# Fitting a minibinder to RuvC

A glutamate stood out at this site, a charged residue on a largely hydrophobic strand. It belonged to our target, the bacterial crossover junction endodeoxyribonuclease RuvC.

The target sequence: MTGFGVVEALSRGGKACAWGAIRTEPGSPIPLRLRIIYDELNGLLEKWSPSLLALEEVFVLKQFPKAAIQLGEVRGVIYLAAQEMDIPVVELKPTEVKSALTGSGRADKEQMKKAIRQILRIENPLSSSHAGDALALALTGLSRNKNFHW

The starting minibinder, 69 residues long: QPNFNYKLRNGGRVLVLPITQGGYEALEAAAEELDEEELEEILEEIEEETRERTLMLMAAVLRMIQRNQ

Predicted structure:
């Protein structure tokens, strides 16, 4: 499963346009999973015509070598698709992500959730035990269009 | 060097892709000894993590866009 989001720059600030997941069957052969990711990514690139692809930087743990290889294969497919459409790729470090959200690399979990809510203009209150589900519901409430494919 | 030197015009879009390393690590650690129920539970955790990472990256990029304007 690979998540995706689409955001648009406006004259001041920006907005969330779409988000969802690219899904593959667990246990399906690796070549088939890579093909599905590639085809769905191409569909997203054609639909949204982004100016930039922002990719999360991978931190590899040595005790999980198979996972590291699969991450590399998926990243390769992503870079190939972007290159075919002349879309630049930027890798975001976890510290950059955290600093952008809160102004601090040391924000706790509740501070992070509050910042995400404010930035995405999520109006519904969130319970701490269901923060991920509440954020998804709030984003769904922002738009009833078919661009949200969770 | 990854940075936001690329200036987005009004109406420009960013496609964000979280790659949840933890999900792949958990699946590798458990893959050869899981029954179907254990695997489904892990897949549900991966789905929730993926959703949270996606929303987090979207919010971060929105903030970065605001800073570059």
């Amino acid at each position: 499963m690979t998540g995706f989001g689409v955001v648009e720059a406006l004259s001041r600030g920006g907005k969330a346009c779409a988000w969802g997941a690219i899904r593959t069957e667990p246990g399906s052969p690796i070549p088939l999973r890579l093909r599905i990711i590639y085809d769905e990514l191409n569909g997203l690139l054609e639909k949204w015509s982004p100016s930039l692809l922002a990719l999360e930087e991978v931190f590899v743990l040595k005790q999980f070598p198979k996972a590291a290889i699969q991450l590399g294969e998926v990243r390769g497919v992503i870079y190939l698709a972007a290159q075919e459409m002349d879309i630049p790729v930027v890798e975001l470090k976890p510290t950059e992500v955290k600093s952008a959200l809160t102004g601090s690399g040391r924000a706790d979990k509740e501070q992070m959730k509050k910042a995400i809510r404010q930035i995405l203009r999520i109006e519904n209150p969130l319970s701490s035990s269901h923060a991920g589900d509440a954020l998804a519901l709030a984003l769904t409430g922002l738009s009833r269009n078919k661009n949200f494919h969770w | 060097q990854p940075n936001f030197n690329y200036k987005l015009r009004n109406g420009g879009r960013v496609l964000v892709l979280p790659i949840t390393q933890g999900g792949y690590e958990a699946l590798e650690a458990a893959a050869e000894e899981l029954d179907e129920e254990e695997l489904e539970e892990i897949l549900e955790e991966i789905e929730e993590e993926t959703r949270e990472r996606t929303l987090m990256l979207m919010a971060a990029v929105l903030r970065m866009i605001q800073r570059n304007q």

All structures and binding effects here came from computation, not measurement. Each step mutated the parent, meaning the best binder so far.

## Step 1: N3L and G11R

In the binder, loop residue Asn3 grazed target Val90, and strand residue Gly11 made a backbone hydrogen bond with target Ala9. With both mutated, the binder's predicted hold stayed about the same, so the parent remained. Leu3 rested against target Leu52 and Val90, while Arg11 lost the backbone bond, perhaps an even trade.

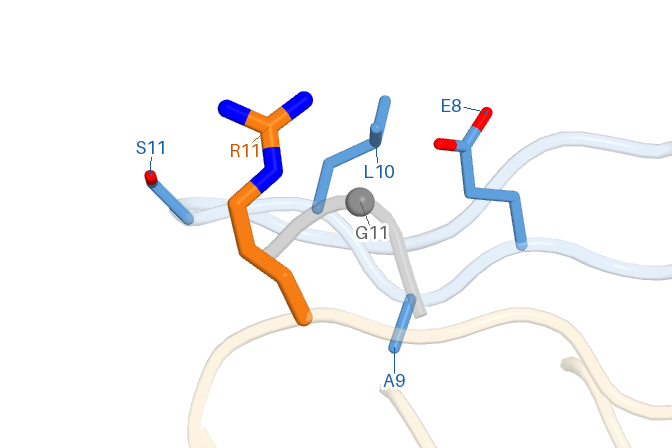
G11R, with the old residue gray, the new one orange, and target Glu8, Ala9, Leu10 and Ser11 blue. Dashes in these pictures mark polar contacts in a single prediction; the text goes by what most predictions agree on, which may be fewer bonds.

## Step 2: V16S and E28L

Strand residue Val16 paired with target Gly5, and Glu28, in the first helix, hydrogen-bonded to the backbone of target Lys66 and Ala67. Predicted binding was greatly diminished by these mutations. No reliable placement emerged, so lost hydrophobic packing and lost hydrogen bonds were both only suspects.

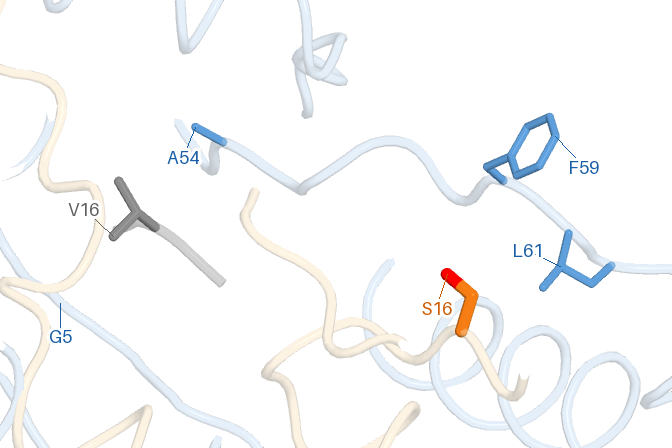
V16S laid onto the parent's pose, near target Gly5 and Ala54.

## Step 3: L15F and V16W

Next to Val16 and its target partner Gly5, binder Leu15 nestled among target Phe4, Leu45, Pro50 and Leu53. What happened to modelled binding was that it fell sharply. The binder's position became uncertain; two adjacent aromatic rings may have overcrowded the strand.

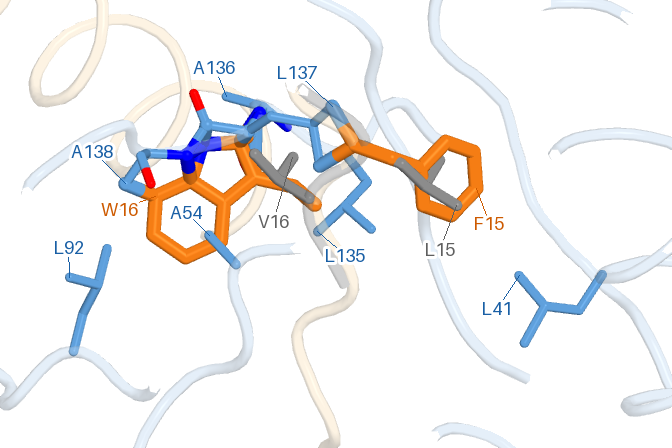
L15F and V16W near target Leu41, Ala54, Leu92 and Leu135.

## Step 4: V14F

Strand residue Val14 touched target Val7 and Leu52. For predicted binding, V14F was about neutral, and valine stayed. Phenylalanine kept both partners and the backbone bond to target Val7, suggesting room for a ring but little reward.

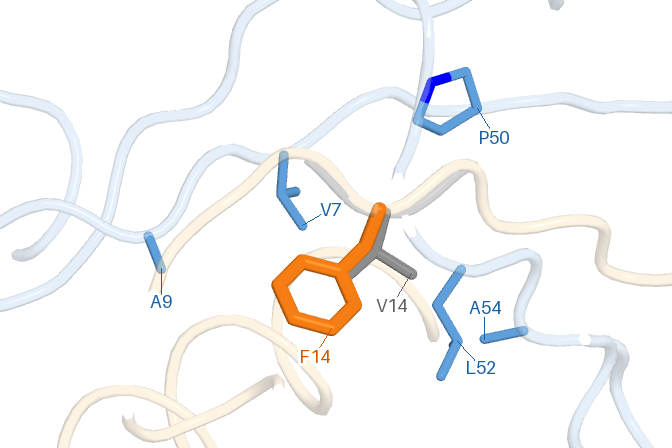
V14F beside target Val7 and Leu52.

## Step 5: Y24L

Tyr24, in the first helix, lay against target Ala67, Gln70 and Leu71. The prediction flagged Y24L as making little difference to affinity, and it was set aside. Leucine lost only the glutamine contact, so the ring and hydroxyl appeared dispensable.

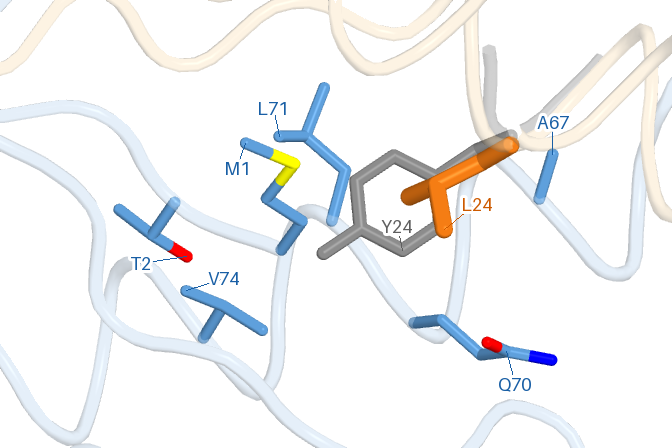
Y24L beside target Ala67, Gln70 and Leu71.

## Step 6: I19H and A60I

Ile19, just past the strand, contacted target Leu55, Leu71 and Ile78; Ala60, in the second helix, met target Val97 and Leu101. With both mutations present, the modelled hold loosened. Ile60 kept the same partners, while His19 turned to target Glu56 and Val58. An awkward histidine or a crowded isoleucine could have been responsible.

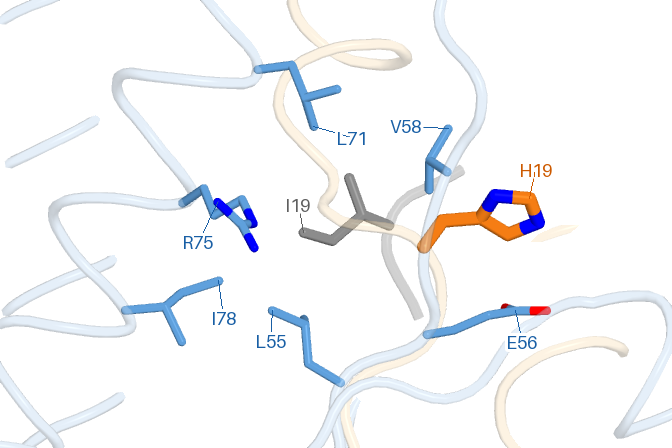
I19H among target Leu55, Glu56, Val58 and Ile78.

## Step 7: L62F

Here we come to Leu62, in the second helix, which touched target Val7, Gly14, Lys15 and Ile119. Computed binding was essentially unaffected by L62F, and leucine stayed. The ring also reached target Ala16 and Leu120, a reminder that wider contact need not bring a gain.

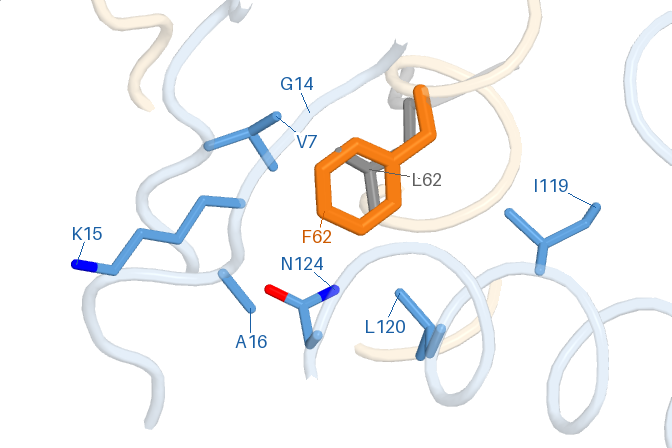
L62F among target Val7, Ala16, Ile119 and Leu120.

## Step 8: V14I

Back on the strand, Val14, against target Val7 and Leu52, grew by one carbon. Predicted binding stayed put, as did the parent. Isoleucine made the same contacts, so valine probably supplied enough hydrophobic surface already.

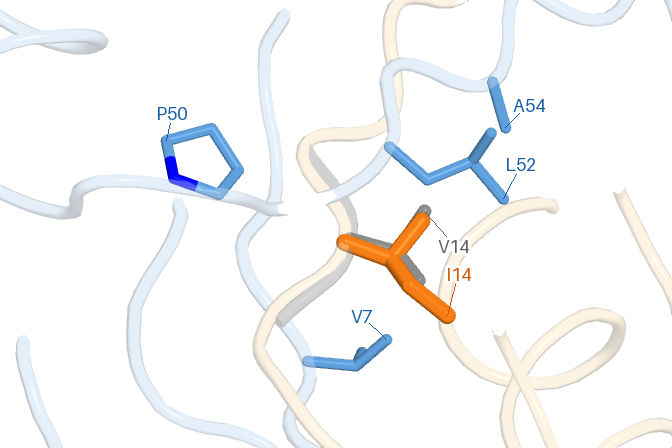
V14I beside target Val7 and Leu52.

## Step 9: R13I and Q21R

Strand residue Arg13 formed a salt bridge with target Glu8 and hydrogen-bonded to the backbone of target Trp48. Gln21, in the first helix, touched target Val60 and Leu71. For predicted binding, the pair was detrimental. Ile13 kept its backbone pairing but neither polar side-chain link, and Arg21 moved to target Phe59 and Leu61. The missing links were a plausible cause, though neither mutation was tried alone.

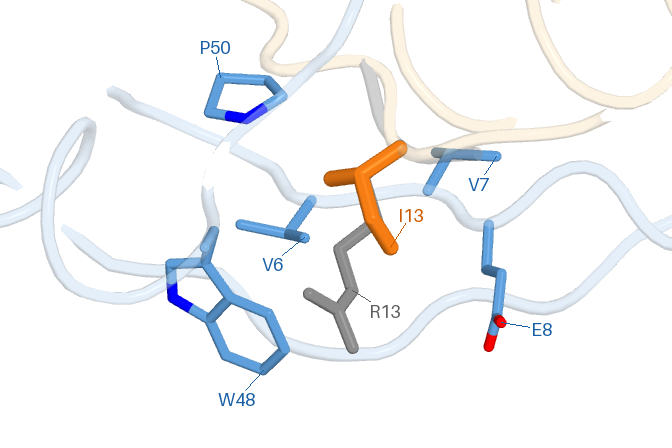
R13I near target Glu8, Trp48 and Pro50.

## Step 10: V16I

Strand residue Val16 lay over target Gly5, their backbones hydrogen-bonded. The prediction flagged V16I as an affinity gain, and this design became the parent. Isoleucine preserved the pairing and also reached target Val7. Glycine has no side chain, so it probably left a hollow that the extra carbon filled better.

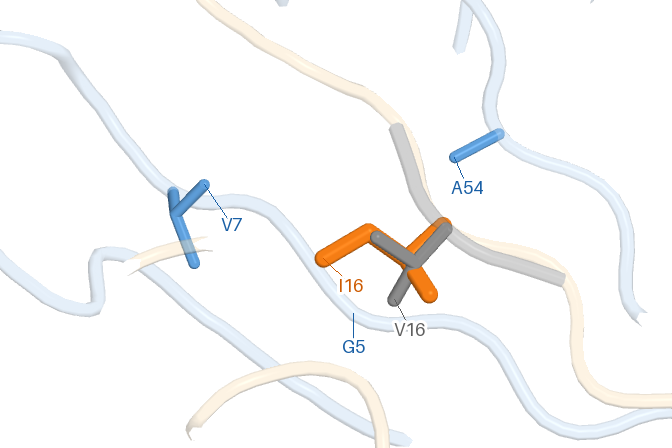
V16I beside target Gly5, Val7 and Ala54.

## Step 11: N10F and Q21L

Loop residue Asn10 hydrogen-bonded to the backbone of target Ser11. In this parent, Gln21 did likewise with target Phe59 and touched target Leu71. With both replaced, the predicted hold loosened. Phe10 found no stable partner, and Leu21 kept only the leucine contact. Neither hydrophobic side chain could hydrogen-bond, which may explain the loss.

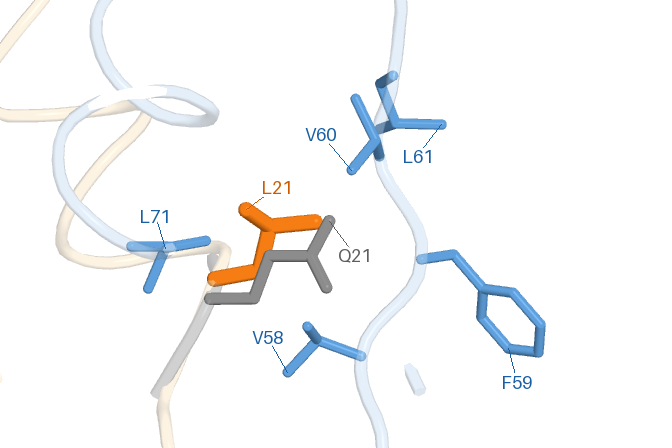
Q21L near target Phe59 and Leu71.

## Step 12: V14M and L62M

Here methionines replaced Val14, beside target Val7 and Leu52, and Leu62, beside target Val7 and Ile119. Modelled binding was diminished. Met14 exchanged its packing against target Val7 for Ala54, while Met62 spread to target Ala16, Leu120 and Glu123. The contacts gave no clear explanation, although ordering flexible side chains can be costly.

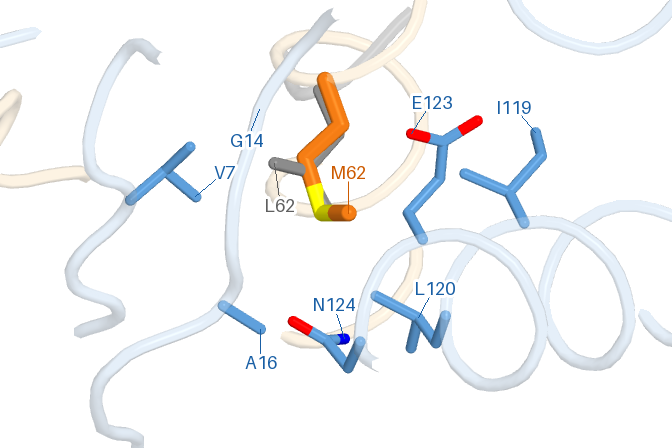
L62M among target Ala16, Ile119, Leu120 and Glu123.

## Step 13: G12A and P18V

Strand residue Gly12 paired with target Ala9, and Pro18, just beyond the strand, rested on target Gly3. What happened to computed binding was very little, and the parent stood. Ala12 kept its pairing, and Val18, with the amide hydrogen that proline lacks, made a backbone bond to target Gly3. Losses around binder Arg13 may have offset it.

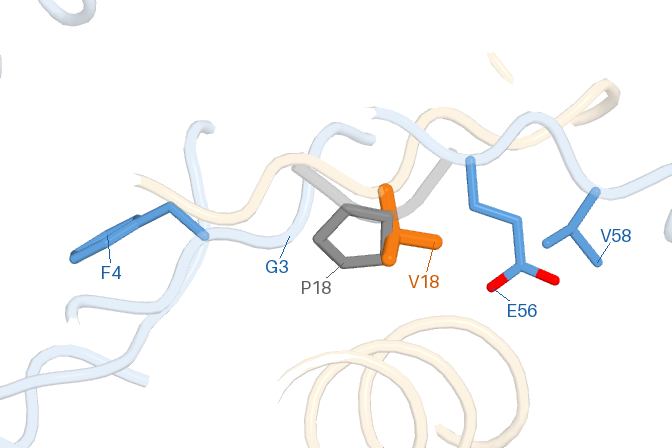
P18V near target Gly3, Phe4 and Glu56.

## Step 14: I65Q

Ile65, late in the second helix, leaned on target Ala9. For predicted binding, I65Q was detrimental. Glutamine still touched that alanine, but its polar amide was probably a poor match for a methyl group.

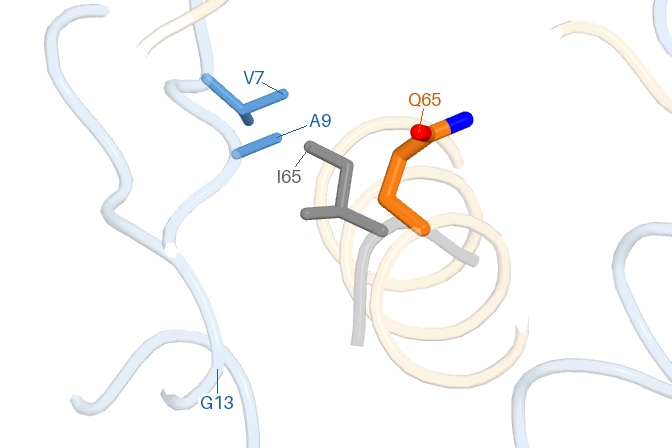
I65Q near target Val7, Ala9 and Gly13.

## Step 15: R53K

Arg53, in the second helix, formed a salt bridge with target Glu56 and hydrogen-bonded to the backbone of target His149. The prediction flagged no real affinity change for R53K, so arginine stayed. Lysine kept the salt bridge alone of those two links, suggesting that either positive side chain served.

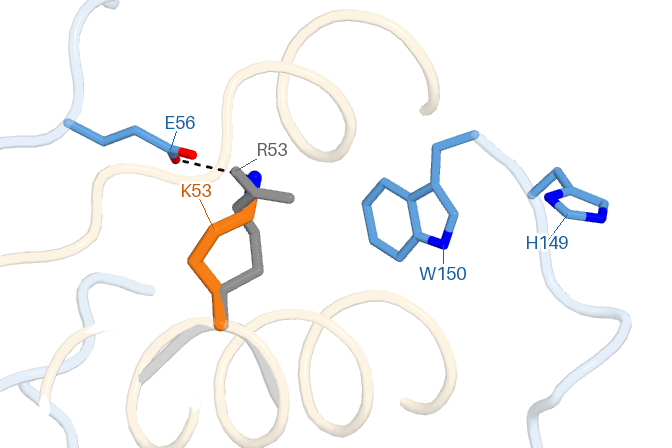
R53K near target Glu56, His149 and Trp150.

## Step 16: V14L and I16V

On the strand, Val14 touched target Val7 and Leu52, and Ile16 touched target Gly5 and Val7. With both mutations present, the predicted hold loosened greatly. Leu14 kept its partners, but Val16 no longer reached target Val7, and the binder shifted. Undoing the earlier gain probably contributed, and leucine's different branching may have added to the damage.

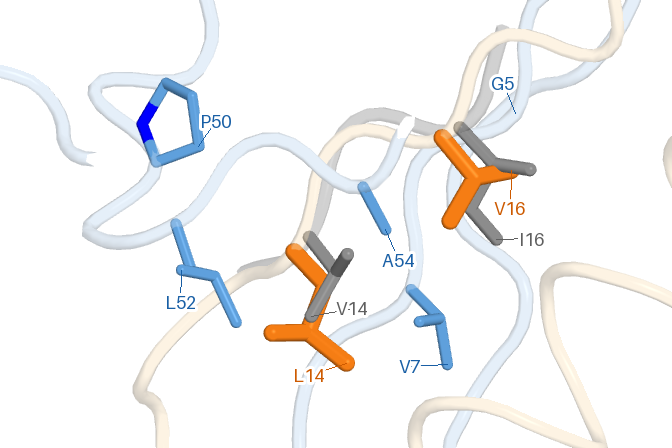
V14L and I16V beside target Gly5, Val7 and Leu52.

## Step 17: R9P and I19S

Here two loop residues changed. Arg9 had brushed target Ala9, while Ile19 had contacted target Leu55, Val58 and Arg75, its backbone bonding to target Glu56. Predicted binding was enhanced, and both mutations were kept. Pro9 only skimmed target Ala9 and Ser51; Ser19 retained the backbone bond and settled against target Glu56. Proline may have stiffened its loop, or serine eased the fit, but the contacts did not decide the matter.

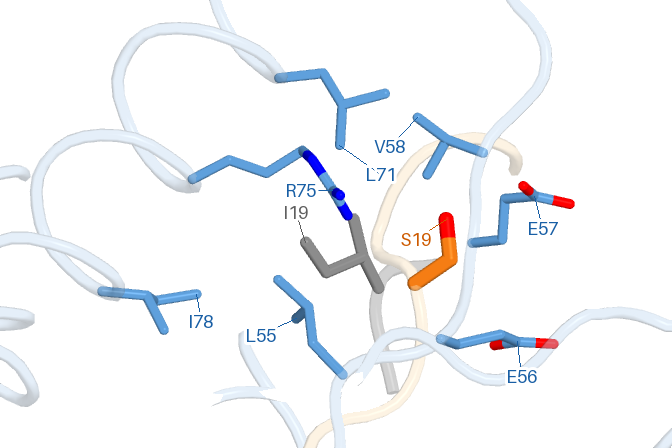
I19S near target Leu55, Glu56, Val58 and Arg75.

## The design with R9P, V16I and I19S

The best design carried these three mutations and was predicted to bind far better than the start, with a confidently modelled interface.

Its sequence: QPNFNYKLPNGGRVLILPSTQGGYEALEAAAEELDEEELEEILEEIEEETRERTLMLMAAVLRMIQRNQ

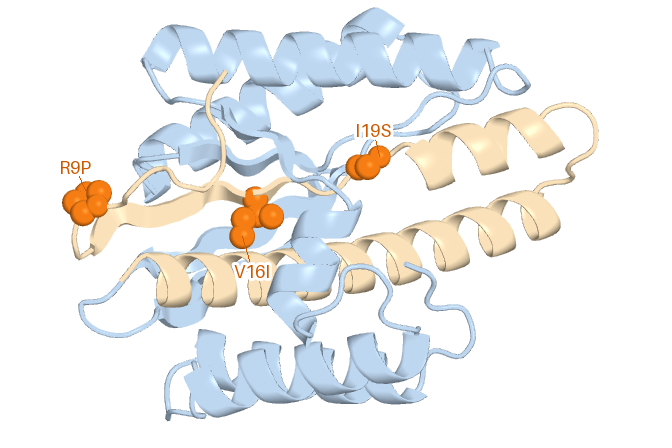
The whole complex, with the target pale blue, the binder pale orange, and the R9P, V16I and I19S side chains as orange spheres.

## What RuvC wanted from a binder

The predictions favored a binder strand, positions 11 to 17, paired with target Gly5 to Ala9 on one side and Ser51 to Glu56 on the other. Binder Leu15 and Leu17 supplied hydrophobic packing, and the clearest preference was isoleucine at 16, over target Gly5. Position 14 accepted valine, isoleucine or phenylalanine.

In the binder's helices, the predictions favored hydrophobic isoleucine over glutamine at 65. They accepted arginine or lysine at 53, facing target Glu56, along with leucine or phenylalanine at 62 and tyrosine or leucine at 24. In its loops, they favored Pro9 and Ser19 together.

The remaining warnings came from paired mutations, so individual blame was uncertain. The predictions favored keeping the polar links of binder Asn10, Arg13, Gln21 and Glu28. They also favored avoiding serine at 16, aromatics at both 15 and 16, methionines at 14 and 62, Leu14 with Val16, and His19 with Ile60.